How can a small protein cover a surface that combines greasy side chains with exposed backbone seeking hydrogen bonds? That was the problem posed by this site on an NAD(P)H-dependent oxidoreductase from the Terrabacteria group. No affinity measurements stood behind this work; structures and outcomes alike were computed predictions.

The target sequence was: MLPVADGRHSPEGFHPVDDDYESIITQVINHDVIFFITPLYWYGMSGLMKNFIDRWSQSLRNTNYDFKGSMKDKQAFVIVTGGDSINVKGLPLIQQFQLIFDFMSMKFGGYILGVGNKPGEVMNDQHALHQARLLNQQLQAVQS

The starting minibinder, 78 residues long, was: EEEEEEEALNAILNPLDIARVIFADNPNVLDQLDELEEEAEEAAEEGEEVPAYFLILLPDGGGGDRDDRVLPFKYSSR

Backbone model:
């Protein structure tokens, strides 16, 4: 996922990039529930996920379809892992996602902040696991 | 370098564990999560780009070509 080339103010607009963006965003548009799974890097999402979301500026200007209308009412969930202070230090990232979803008229369904840096470490975070099990139950109720 | 690939592998393993709990009753998602972990482990061993971050996409009640998807991101277009 390459970063956005800002074409908002150029006569040609945004230029195509030979990467995985169009494949991924096409799948996103055709689904109703989206889970964003990212580590906490410097109080933000991963650079790759940020590159993906920055590319939404390109899709907003695409005249072939209504990207904002396509994203409207999709339900979003955010899963973040990081160091032992994740339940405080992850909140700014959750707030960024809330603002992004609000702008896109998406529904923010919930989030999980899990303590985990080393392999398997999140399995010791009983609060995060409990939230994950509640979300499992929520997803089963909707699908049944 | 090996430390960078190990960091990327470590970064994805905990989110994968959380995702398995969320999707414990969804064999299709669980299979794709296992495939993603295997791909990440193989890439780290070979010193290749580790797929480190991902989306999970669900339909609202089913529908033919809207099957559940686990979609990793990559640093490169490959």

The binder laid its first helix across a largely hydrophobic face and paired its first strand with a target strand. Each candidate carried one replacement in the running best, initially this starting design.

The first candidate put isoleucine in place of Val21, a helix residue resting on target Ala132 and Arg133. Taken on its own, the replacement appeared neutral for predicted binding and was not kept. Isoleucine also reached target Met123 and Leu129, but broader contact brought no evident benefit.

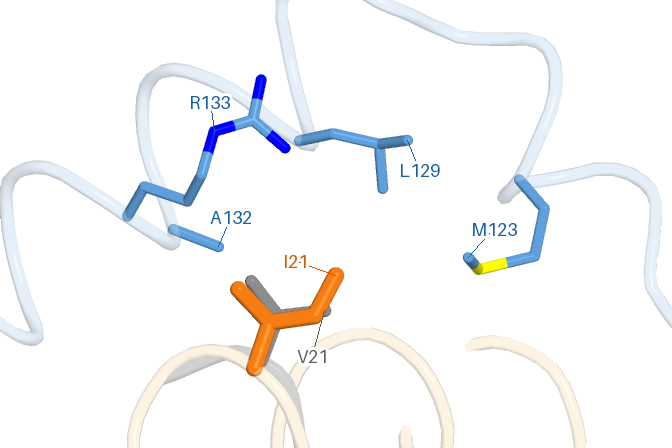
Isoleucine (orange) in place of binder Val21 (gray), with target Met123, Leu129, Ala132 and Arg133 in blue. Dashes in these pictures mark polar contacts in a single prediction; the description keeps to bonds found in a majority of the models.

Next came arginine in place of Asn10, which lay in the same helix against target Pro119. If tested, it would be expected to come out level with the running best. Arginine still touched Pro119 and found no charged partner, while binder Lys74 lost its backbone hydrogen bond to target Met1.

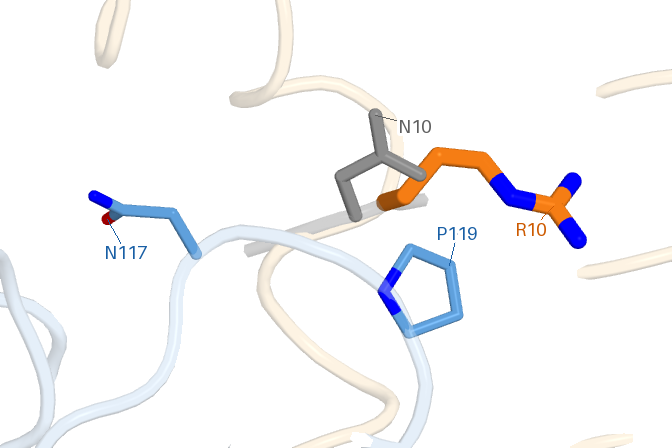
Arginine in place of Asn10, near target Asn117 and Pro119.

Glutamine in place of Ile22 altered a helix residue nestled among target Phe35, Ile79, Ile112, Ala132 and Leu135, its backbone bonded to Asn136. By the model's reckoning, this variant bound as well as the running best. Glutamine touched only Phe35, Leu135 and Asn136, and the contacts did not explain why that retreat was tolerated.

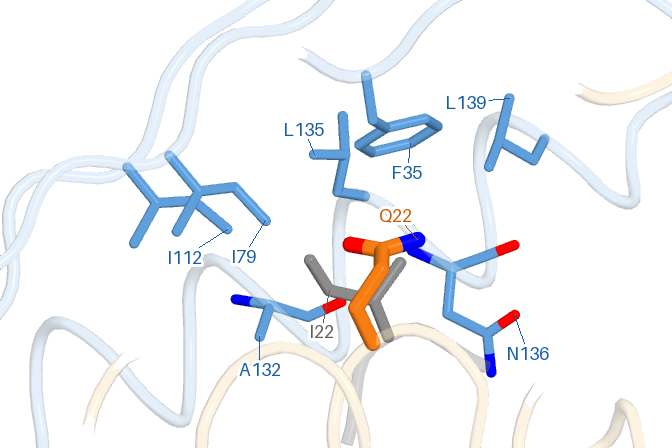
Glutamine in place of Ile22, among target Phe35, Ile79, Ile112, Leu135 and Asn136.

Asparagine in place of Ser77 changed the binder's tail, where serine hydrogen-bonded to the backbone of target Asp18 and touched Asp19. This binder matched the running best in predicted affinity. Asparagine made no lasting contact, suggesting that the serine had contributed little.

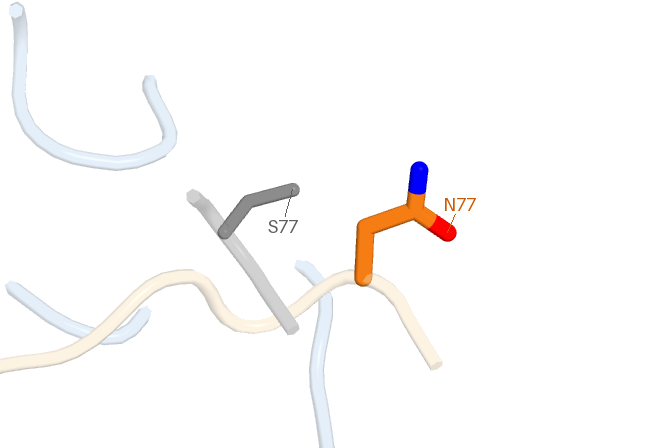
Asparagine in place of Ser77, with the old binder overlaid on the new pose and no target residue near enough to draw.

Arginine in place of Leu58 fell in the binder's first strand, where leucine paired backbones with target Asp32 and Val33 and leaned on Val33 and Phe35. The computed verdict was inconsequential. Arginine kept all this and hydrogen-bonded to target Gln143, its long hydrocarbon stem perhaps standing in for leucine.

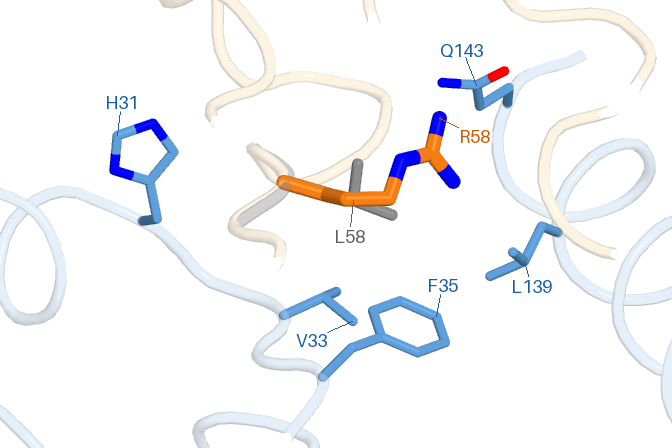
Arginine in place of Leu58, beside target Val33, Phe35 and Gln143.

The unchanged starting design then received histidine in place of Pro15, a helix residue touching target Ile37 and Thr81. By itself, the replacement appeared to favor predicted binding, and it became the running best. Histidine extended to target Thr38 and Pro39, hydrogen-bonding to the Thr38 backbone and to both backbone and side chain of Thr81. Binder Asn10 also gained a bond to the backbone of target Asn117. Fuller packing may have helped, as may removing proline, which lacks the backbone NH that helices use for hydrogen bonding.

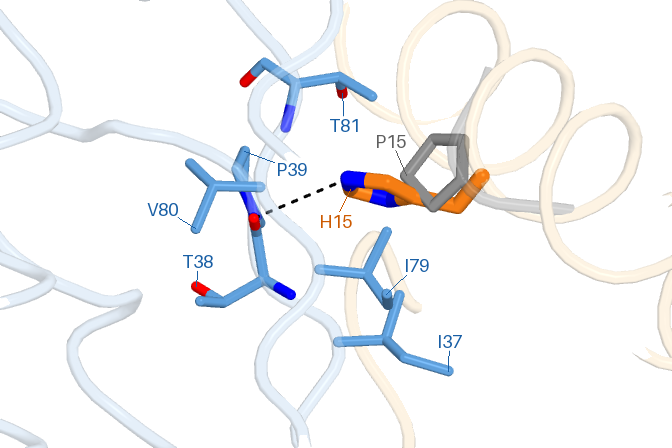
Histidine in place of Pro15, among target Ile37, Thr38, Pro39 and Thr81.

With His15 carried forward, isoleucine in place of Val21 was tried again, the valine still touching target Ala132 and Arg133. The prediction put it level with the running best. It again reached target Met123 and Leu129, but binder Ile18 exchanged target Ile112 and Ala128 for Val122, possibly offsetting any gain.

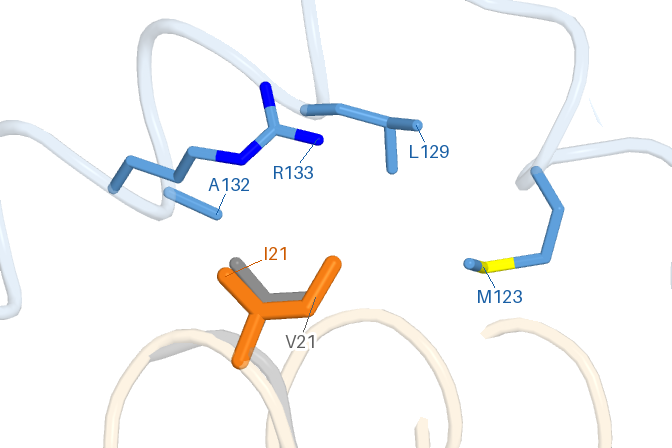
Isoleucine in place of Val21 in the His15 design, near target Met123, Leu129, Ala132 and Arg133.

Valine in place of Ile22 shortened the side chain lying among target Phe35, Ile79, Ile112, Ala132 and Leu135. The model rated it as good a binder as the running best. Valine lost Ile79 and Ile112, as glutamine had, so reaching them from here seemed dispensable.

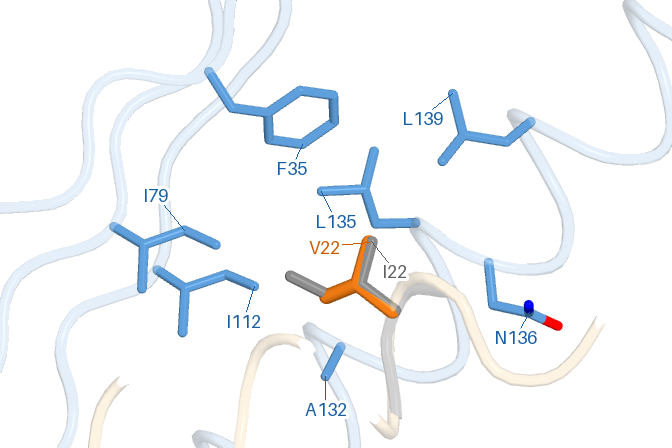
Valine in place of Ile22, among target Phe35, Ile79, Ile112, Ala132 and Leu135.

Asparagine in place of Asp25 removed a charge from a loop residue hydrogen-bonded to target Asn136 and Gln140. In modelled affinity, this binder kept pace with the running best. Both bonds survived, presumably because these neutral amides needed no charged partner.

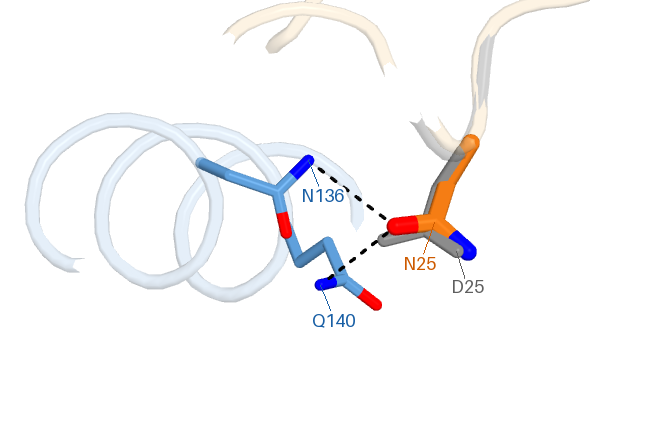
Asparagine in place of Asp25, facing target Asn136 and Gln140.

Glutamine in place of Asp17 lengthened a helix residue that touched target Met123. The predicted effect on binding was negligible. Glutamine also rested on Met123, which probably offered little to either polar group.

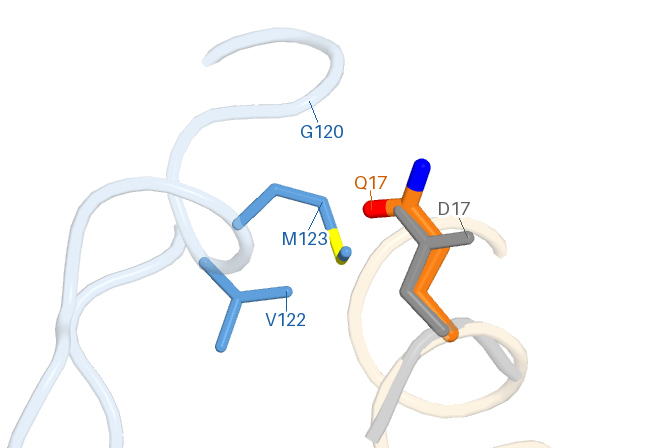
Glutamine in place of Asp17, near target Gly120, Val122 and Met123.

Threonine in place of Asn10 changed a residue that now bonded to the backbone of target Asn117 and touched Lys118 and Pro119. Alone, the replacement appeared binding-neutral in the model. Threonine lay against these same residues without the hydrogen bond, which therefore seemed optional.

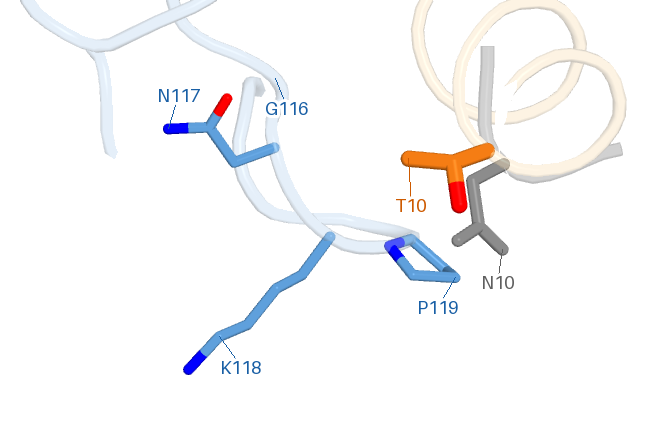
Threonine in place of Asn10, along target Asn117, Lys118 and Pro119.

Tyrosine in place of Val21 brought a ring to the position beside target Ala132 and Arg133. It was predicted to finish even with the running best. Tyrosine left Ala132 and spread over target Met123, Leu129 and Arg133. Together with isoleucine, it suggested an open position, indifferent to added bulk.

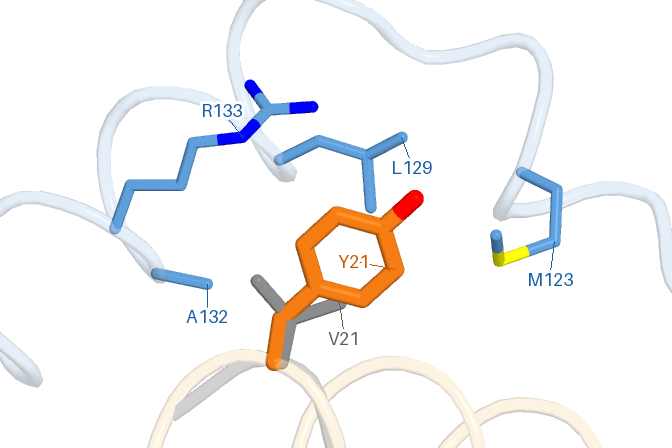
Tyrosine in place of Val21, against target Met123, Leu129 and Arg133.

Serine in place of Ala52 added a hydroxyl to a loop residue touching target Pro39. By the model's estimate, it bound about as strongly as the running best. Serine kept Pro39 and hydrogen-bonded to target Tyr41, perhaps merely replacing a bond to water.

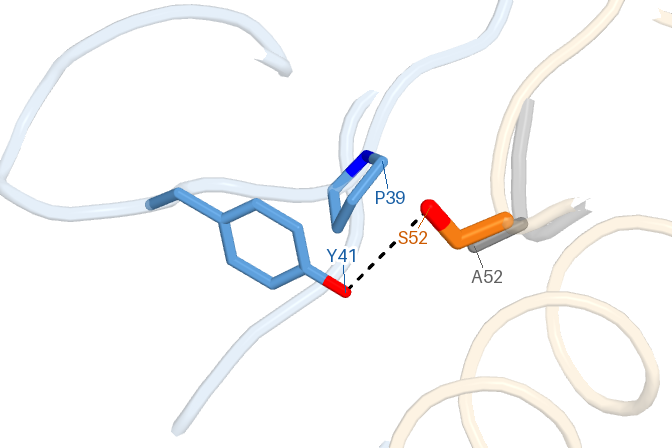
Serine in place of Ala52, beside target Pro39 and Tyr41.

Leucine in place of His15 changed the residue that touched target Ile37 and Pro39 and hydrogen-bonded to Thr38 and Thr81. This binder equalled the running best in predicted strength, so histidine stayed. Leucine packed against Ile37, Thr38 and Thr81 without those bonds. Histidine's advantage over proline thus probably did not require them, and a nonpolar side chain of similar size could serve.

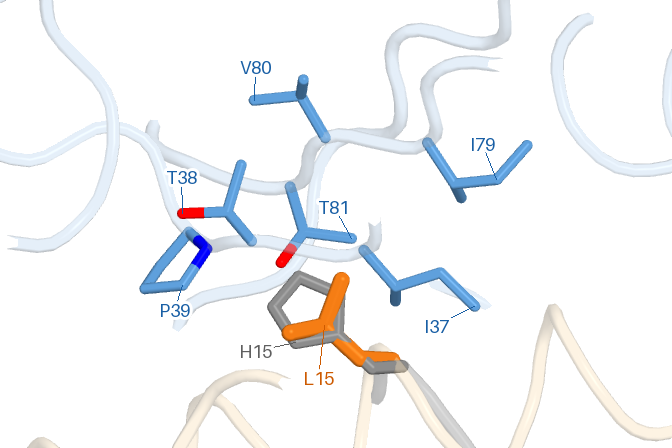
Leucine in place of His15, among target Ile37, Thr38, Pro39 and Thr81.

Tyrosine in place of His15 set a larger ring where histidine met target Ile37, Thr38, Pro39 and Thr81. The computed verdict was detrimental, and histidine was retained. Tyrosine touched the same residues but made no hydrogen bonds, and binder Ala52 lost target Pro39. Since leucine had shared both losses without penalty, tyrosine's bulk was the likelier cause.

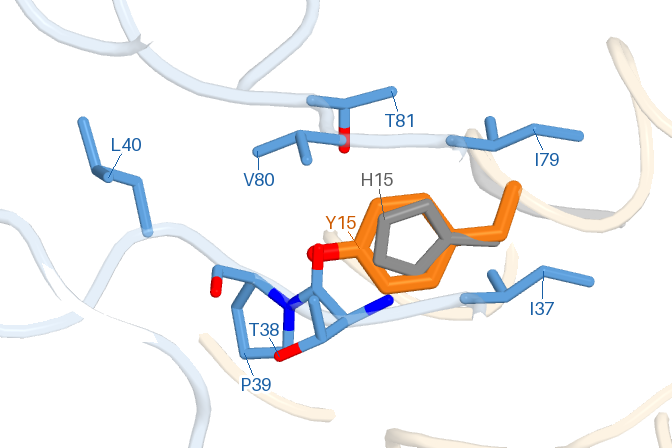
Tyrosine in place of His15, among target Ile37, Thr38, Pro39 and Thr81.

Aspartate in place of Tyr53 altered the loop just before the binder's first strand, where tyrosine now touched target Thr38, Ser46 and Leu48. Taken on its own, it appeared to favor predicted binding, and it became the running best. Aspartate kept Thr38 and hydrogen-bonded to Ser46 and the backbone of target Met49, while binder Leu55 gained contact with Met49. A compact carboxylate probably suited these hydroxyl and backbone donors better than a ring did.

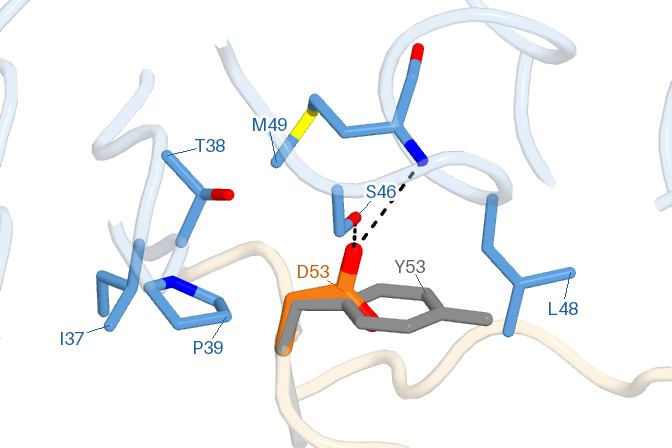
Aspartate in place of Tyr53, near target Thr38, Ser46, Leu48 and Met49.

The best design overall carried His15 and Asp53. It was predicted to bind far better than the start, with a confidently modelled interface.

Its sequence was: EEEEEEEALNAILNHLDIARVIFADNPNVLDQLDELEEEAEEAAEEGEEVPADFLILLPDGGGGDRDDRVLPFKYSSR

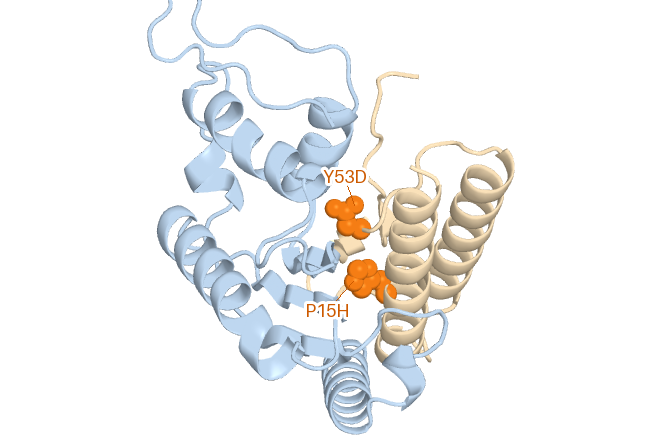
The final complex, target pale blue and binder pale orange, with the side chains that differ from the start as orange spheres.

What, then, did the predictions favor? At binder position 15, they favored a medium-sized side chain, histidine or leucine, against target Ile37, Thr38 and Thr81. At position 53, they favored aspartate, a small hydrogen-bond acceptor for target Ser46 and the Met49 backbone.

Much of the remaining interface was never varied, so its importance could only be inferred. Binder Phe54, Ile56 and Leu58 paired backbones with the target strand, and Asn14 bonded to the backbone of target Lys118, Glu121 and Val122. Hydrophobic side chains at binder positions 18, 23, 54 to 57 and 73 covered greasy patches, including target Phe35, Ile37, Phe52 and Ile79.

Binder positions 10, 17, 21, 22, 25, 52, 58 and 77 tolerated the replacements tried, and extra contacts there earned no clear predicted gain. The things to avoid were proline or bulky tyrosine at position 15, and tyrosine at position 53, where the target offered partners for a compact polar group.